Side-chain swaps in a minibinder against a Frankiaceae helicase

The target was a helicase from Frankiaceae, possibly just one domain of it.

Target sequence: MNNEPQIAAADRARRRERLEHSVQQLSDAQVQADEDEFRLGLAALREFSHNHGHTRVPDGQLDPSGFPLATWVAGQRVAHLEDRLPPARRSALERIPGWQWEPATQR

Starting binder sequence: QISSSELIKEFKKLIGRAEERLEMLSDSGKIVIAKALSSVMEELEEFEDDEDDLEDSLKELYNNLKIILKKLKKQ

Computed backbone of the complex, before any changes:
């Protein structure tokens, strides 16, 4: 007997499941990339602080490896202002010598 | 089971986050993200659904993924 509607539904369900799995794998990869990004940014900022004695990274400044340090730092400050920065990340940044959440003026 | 529309919305959100972060990815992060994006593109090429609105959304997603992968490979 003709089972074409049931076979089509099963095929759609299998394709849907594979797509959902691939989306989950992308989500997991992005979580890992986010952790790696913070580690790289923190290391670059630590190096900048060591070399310059402060953390006022000029706009457009790149780390020697090409990491967009100025953009990353600005992102951390915005996240803190918006209460989106996890406590562990806040603490790690605060341990960087010369770190300021609001570098409004030089003295 | 989530609806196809909800899955597509989550997908667009994940793709947008990947695009925003392209310049901050490490070399190893680029490889991992590119591999995951390629896997999603392969599944989208085989994906068919009876919903008319879904097909247009899938074409848009596929084109956005191609752009992101091109940018990742240039770096």
């Amino acid at each position: 007997m003709n089972n074409e509607p049931q076979i089509a539904a099963a095929d759609r369900a299998r394709r849907r499941e594979r797509l959902e799995h691939s989306v989950q794998q992308l989500s997991d990869a992005q979580v890992q990339a986010d952790e790696d990004e913070f580690r790289l940014g923190l290391a670059a900022l630590r190096e900048f602080s060591h070399n310059h004695g402060h953390t006022r990274v000029p706009d457009g400044q790149l780390d020697p490896s090409g990491f967009p340090l100025a953009t990353w730092v600005a992102g951390q400050r915005v996240a803190h202002l918006e209460d989106r920065l996890p406590p562990a990340r806040r603490s790690a940044l605060e341990r960087i010598p010369g770190w300021q959440w609001e570098p409004a003026t030089q003295r | 089971q989530i609806s196809s529309s909800e899955l597509i919305k989550e997908f667009k959100k994940l793709i947008g986050r990947a695009e925003e972060r392209l310049e901050m990815l490490s070399d190893s992060g680029k490889i991992v993200i590119a591999k995951a994006l390629s896997s999603v593109m392969e599944e989208l090429e085989e994906f068919e659904d009876d919903e008319d609105d879904l097909e247009d959304s899938l074409k848009e997603l596929y084109n956005n993924l191609k752009i992101i992968l091109k940018k990742l490979k240039k770096q």

All structures here were modeled and all outcomes computed, so every effect on binding is a prediction rather than a measurement.

The first variant made the swap R21A in the binder's first helix, where Arg21 had formed a salt bridge with target Glu37. It ranked about level with the starting design, which remained the working design. Alanine had no lasting contact, and the binder repositioned, bringing its Leu61 against target Leu19 and Glu20. Those gains may have offset the loss.

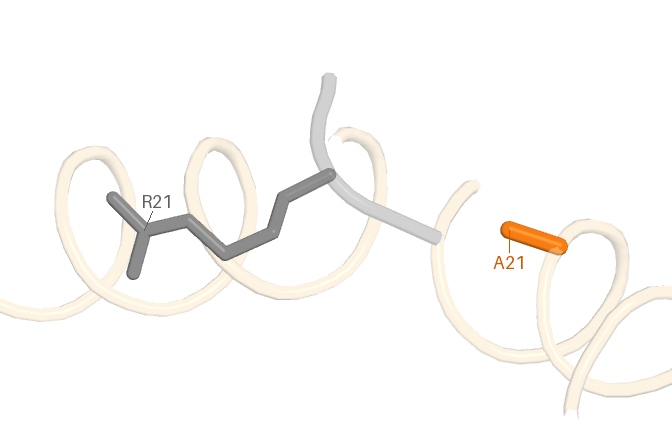
R21A with the old binder overlaid on the new pose, the old side chain gray and the new one orange; target residues, blue in close-ups, are too distant to appear. In every panel, a dashed line is a polar contact in that particular model; the text counts only contacts that most of the models share.

L25V changed a binder loop residue that only grazed target Ala33. The variant was far inferior by the score and was dropped. No reliable binding arrangement emerged. So faint a contact could not explain this, though a branch next to the backbone might have strained the loop.

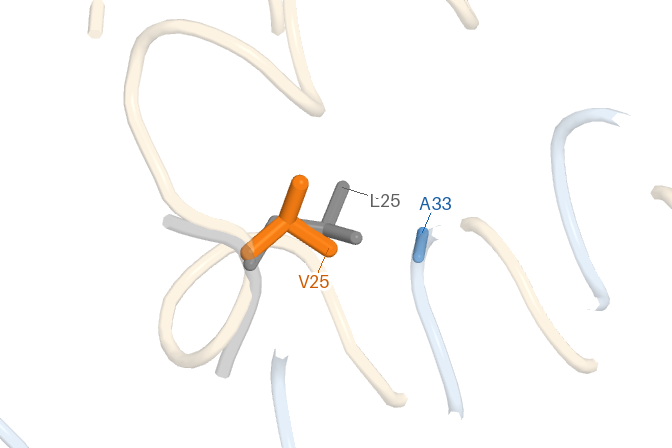
L25V beside target Ala33.

F47V replaced a second-helix phenylalanine that lay against target Arg15, Arg16 and Leu19. This one ranked worse and was set aside, its placement on the target uncertain. The ring may have helped seat this version of the binder by covering the leucine and the arginines' hydrocarbon stems.

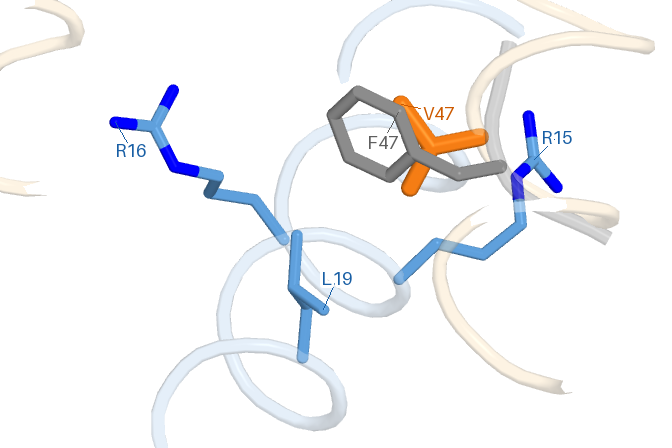
F47V with target Arg15, Arg16 and Leu19.

Next door, E48D shortened a glutamate that brushed target Arg15. The ranking hardly moved, and the swap was not kept. Aspartate only skimmed target Arg12 and Arg15, suggesting a peripheral position where either acid would serve.

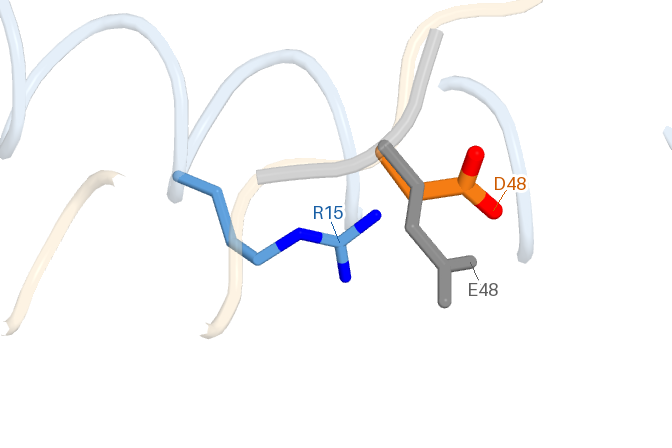
E48D near target Arg15.

In the first helix, A18E replaced an alanine just within reach of target Gln30. By the score it was a tie, so alanine stayed. Glutamate hydrogen-bonded to Gln30, but binder Leu14 lost touch with target Ser27, and the two effects may have canceled.

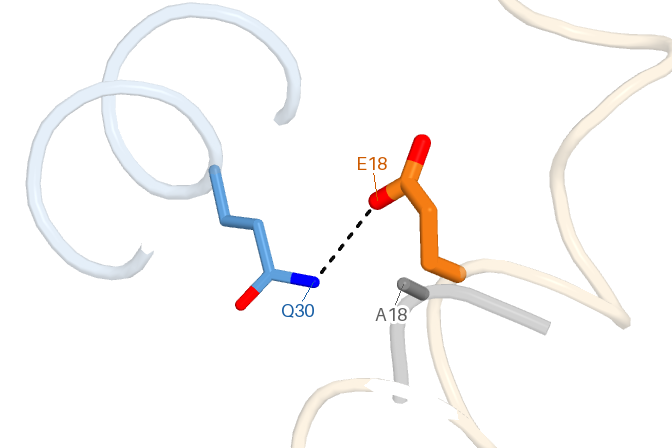
A18E beside target Gln30.

L44A trimmed a second-helix leucine that rested on target Leu19. The variant ranked better and became the working design. Alanine scarcely reached Leu19, but the binder resettled: its Leu61 met Leu19, its Val40 met target Val23, and its Glu55 paired with target Arg16, although some contacts near its N-terminus were lost. Removing bulk probably let the helices fit the target differently.

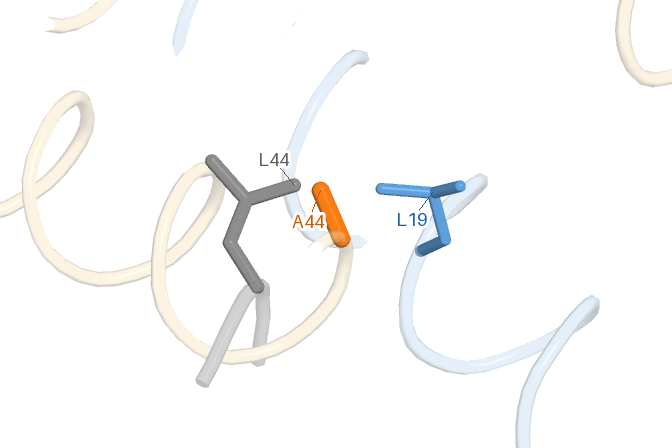
L44A next to target Leu19.

Then came E43D, F47V and Q75N together. Binder Glu43 had leaned on target Arg18 and Leu19, forming a salt bridge with the arginine. Phe47 had covered target Arg15, Arg16 and Leu19, and the terminal Gln75 had grazed target Glu37. The combination ranked about the same and was not adopted. Asp43 traded the salt bridge for a hydrogen bond to target Ser22, Val47 held only Leu19, and Asn75 stayed marginal. The binder also moved, losing salt bridges to target Arg12, Arg15 and Arg16. Valine at 47 was evidently tolerable in this company, though the contacts did not show why.

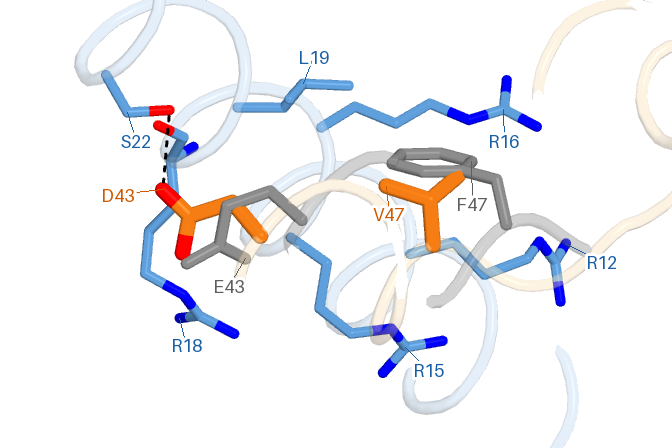
E43D and F47V among target Arg12, Arg15, Arg16, Arg18, Leu19 and Ser22.

Another variant combined M24F, G29N and E43D. In the working design, binder Met24 and Gly29 had no persistent contacts, while Glu43 lay against target Arg18 and Leu19. It proved superior by the score, and all three swaps were carried forward. Asn29, in the second helix, met target Ala33 and hydrogen-bonded to Asp36. Asp43 again bonded to target Ser22, and Phe24 found no stable partner. Elsewhere, binder Ser4 and Glu55 engaged target Arg12. The new polar contacts plausibly helped, but no single swap could claim the credit.

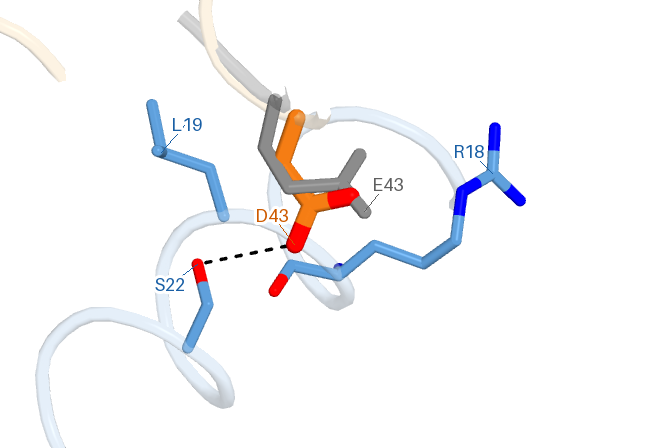
E43D with target Arg18, Leu19 and Ser22.

V40Y, L72E and K74R arrived as a group. Binder Val40 had nestled against target Ser22, Val23 and Leu26. On the third helix, Leu72 had touched target Gln30 and Lys74 had paired with target Glu37. The variant ranked worse and was discarded. The binder docked differently, with Tyr40 only brushing target Leu19 and the other two residues disengaged. Tyrosine may have been too large for the valine's niche, but its effect was not isolated.

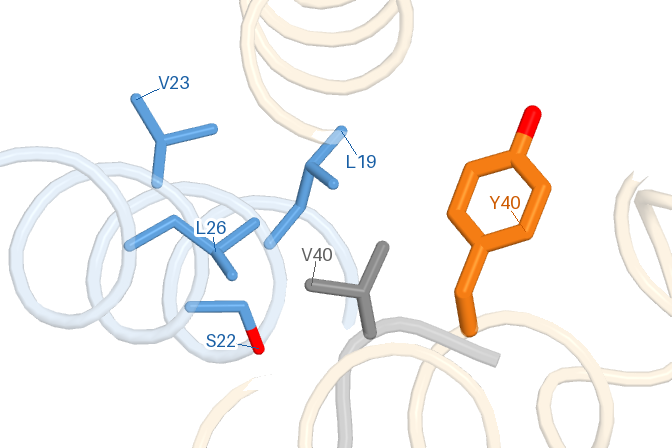
V40Y amid target Leu19, Ser22, Val23 and Leu26.

L25V was tried on this newer working design, where binder Leu25 still just grazed target Ala33. It was inferior by the score, so leucine remained. Valine made the same faint contact. Binder Phe24 reached target Pro68 and Thr71, but more distant links to target Arg12, Arg15 and Leu26 gave way. Both trials of this swap fitted an indirect effect through loop shape.

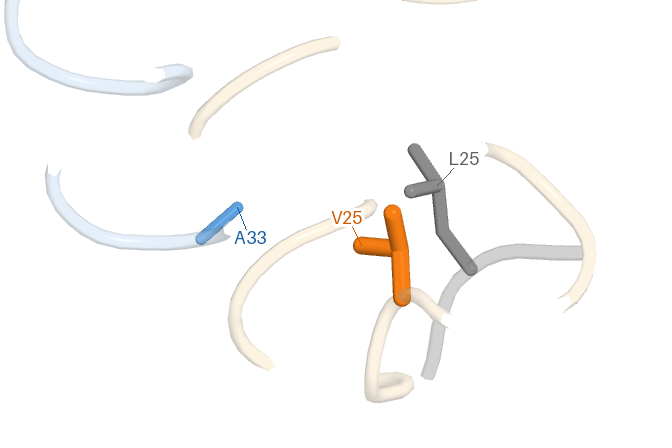
L25V near target Ala33.

E46R reversed a charge in the second helix. Binder Glu46 had paired with target Arg18 and rested on Arg15, to which it also made a backbone hydrogen bond. The variant ranked no better or worse and was not retained. Arginine preserved both Arg15 contacts while putting positive charge near Arg18, suggesting that the salt bridge had contributed little.

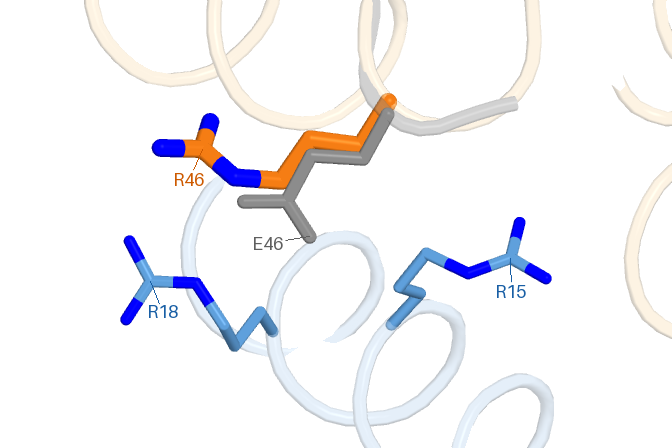
E46R with target Arg15 and Arg18.

In the third helix, E55S removed a glutamate that lay along target Arg12 and formed salt bridges with it and Arg16. This ranked better and became the working design. Serine made no lasting contact, but the binder moved, giving up some contacts while setting its Leu7 against target Leu19 and Glu20 and its Glu10 against target Val23. The first helix's new fit may have been worth more than the salt bridges, which pay a price for shedding water.

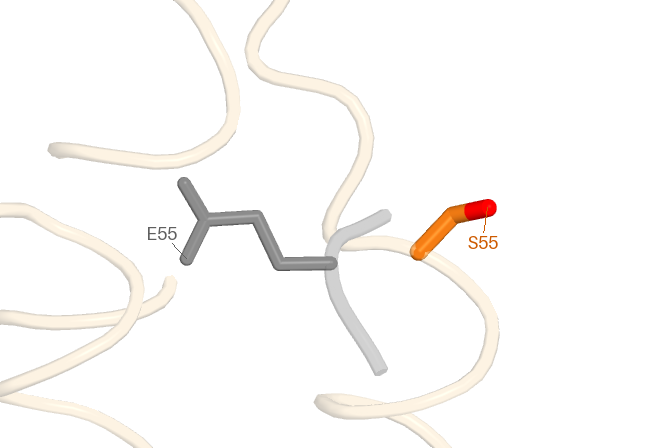
E55S with the old binder overlaid on the new pose and no target residue close enough to draw.

A36L enlarged a second-helix alanine that touched target Leu26. The score placed it above the working design, which it replaced. Leucine reached both Gln25 and Leu26 of the target. Binder Phe47 also gained target Arg12, while Ile33 lost target Ala29. The longer nonpolar side chain probably buried more of the surface around Leu26.

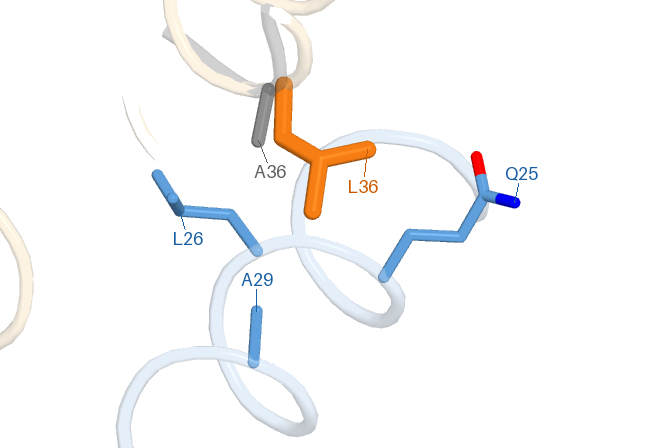
A36L with target Gln25, Leu26 and Ala29.

D50N neutralized a binder loop aspartate that bridged target Arg12 and Arg15. The variant ranked worse and was rejected. Asparagine lay against Arg15 and hydrogen-bonded to it, but both salt bridges were gone. Since the two side chains are nearly the same shape, the missing charge was the likely cause.

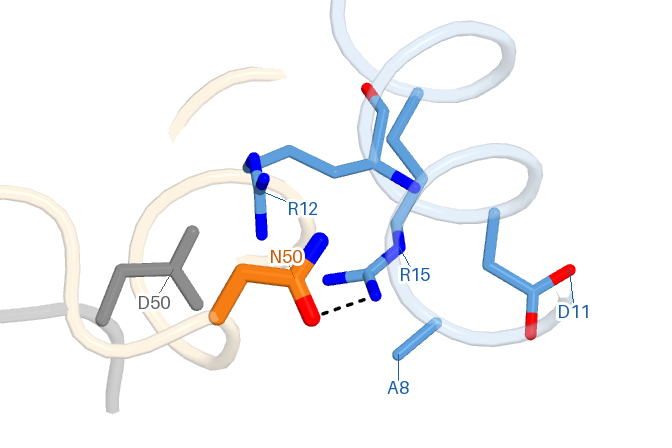
D50N near target Ala8, Asp11, Arg12 and Arg15.

R21K revisited the binder arginine paired with target Glu37. The score could scarcely separate the two designs, and arginine stayed. Lysine maintained the salt bridge, and binder Leu14 picked up target Gln30. Given the earlier alanine result, this position seemed permissive.

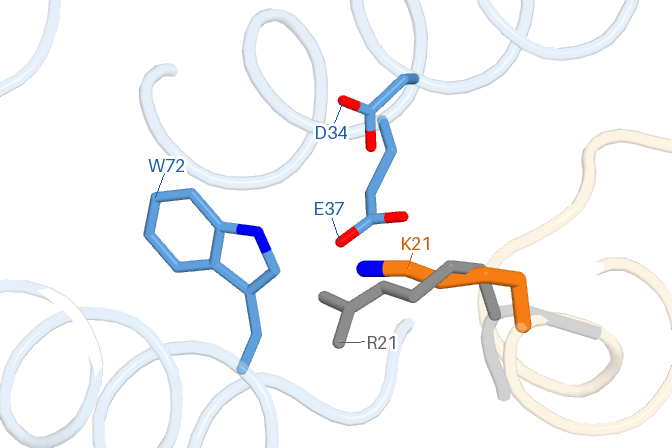
R21K with target Asp34, Glu37 and Trp72.

I2M, E23A and F47V were made together. Binder Ile2, in the N-terminal tail, had a backbone hydrogen bond to target Arg16. Glu23, in the first helix, touched target Pro68, and Phe47 spanned target Arg12, Arg15, Arg16 and Leu19. The variant ranked far worse and was abandoned. Met2 and Ala23 were disengaged, while Val47 kept all but Arg12. The binder moved, and its first helix lost contacts with target Glu20, Ser27 and Gln30. Loosening at both ends of that helix may have mattered, so valine could not be singled out.

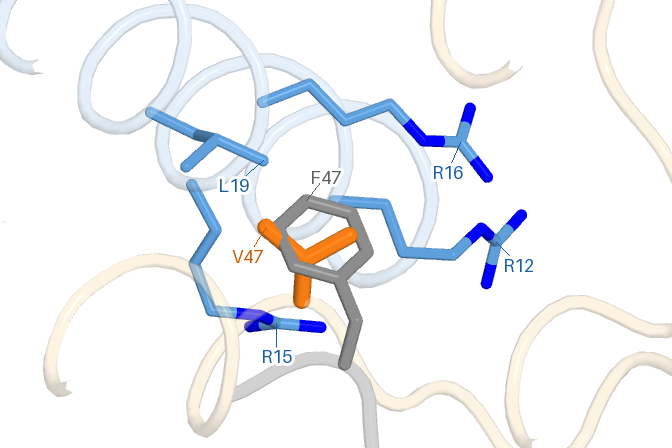
F47V against target Arg12, Arg15, Arg16 and Leu19.

D52E lengthened a binder loop aspartate paired with target Arg12. The ranking was essentially unchanged, and the swap was left behind. Glutamate did not sustain the salt bridge, while binder Leu14 gained target Gln30. This acid appeared more dispensable than its neighbor Asp50.

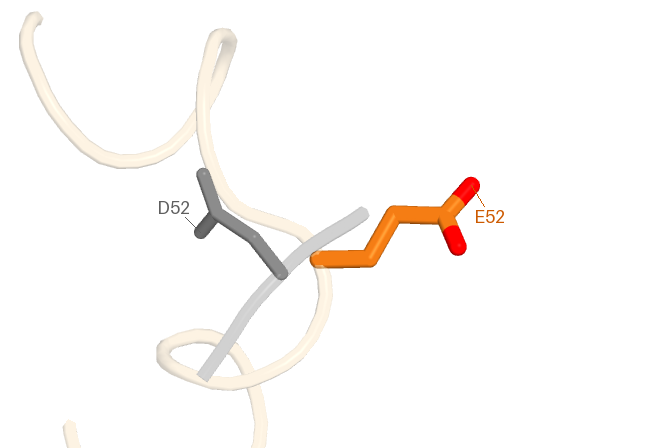
D52E with the old binder overlaid on the new pose and no target residue within drawing range.

L7E, E10G and L58Q altered the first and third helices. Binder Leu7 had sat against target Arg16, Leu19 and Glu20, Glu10 had skimmed target Val23 and Ser27, and Leu58 had pressed on target Leu19. The result was far inferior by the score and was not kept. Glu7 formed a salt bridge with Arg16, but Gly10 and Gln58 held nothing. Taking two leucines off Leu19 probably cost nonpolar burial, and glycine may also have weakened the helix.

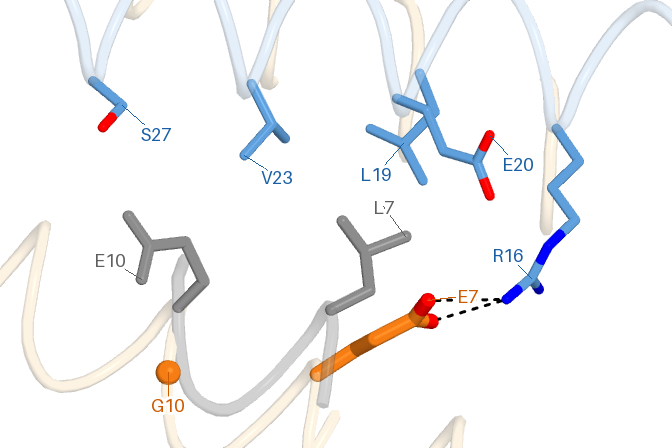
L7E and E10G facing target Arg16, Leu19, Glu20, Val23 and Ser27.

The best design overall therefore carried M24F, G29N, A36L, E43D, L44A and E55S. It ranked far better than the start, with a confidently predicted interface in which binder Phe24 now lay against target Glu37, Phe67, Pro68, Thr71 and Trp72.

Final binder sequence: QISSSELIKEFKKLIGRAEERLEFLSDSNKIVIAKLLSSVMEDAEEFEDDEDDLSDSLKELYNNLKIILKKLKKQ

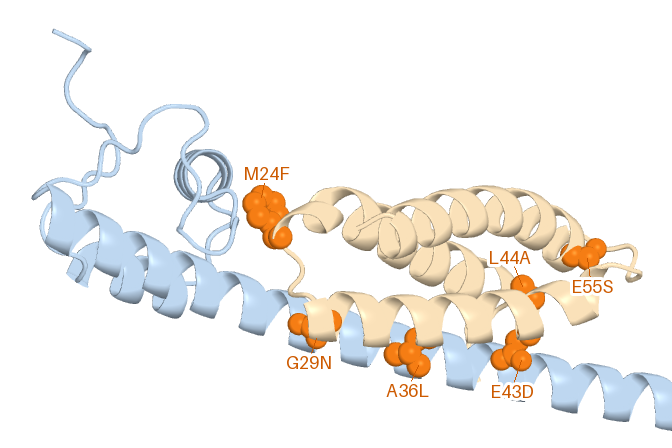
The whole final complex, with the target pale blue, the binder pale orange and side chains that differ from the start as orange spheres.

The predictions favored nonpolar cover along the target helix bearing Leu19, Val23 and Leu26. On the binder, that meant leucines at 7 and 58 and phenylalanine at 47 around target Leu19, with leucines at 14, 36 and 37 and a compact valine at 40 around target Leu26. Small residues suited binder positions 44 and 55, apparently by allowing a better overall fit.

Among the charges, the clearest preference was for an acid at binder position 50, facing target Arg12 and Arg15; the salt bridges from positions 21, 46 and 52 looked optional. Binder Phe24, Asn29 near target Asp36 and Asp43 near target Ser22 were favored as a set. The predictions argued against valine at loop position 25 and neutralizing position 50. Less certainly, they also argued against shrinking Phe47, a bulky residue at 40, and polar replacements for the leucines covering target Leu19.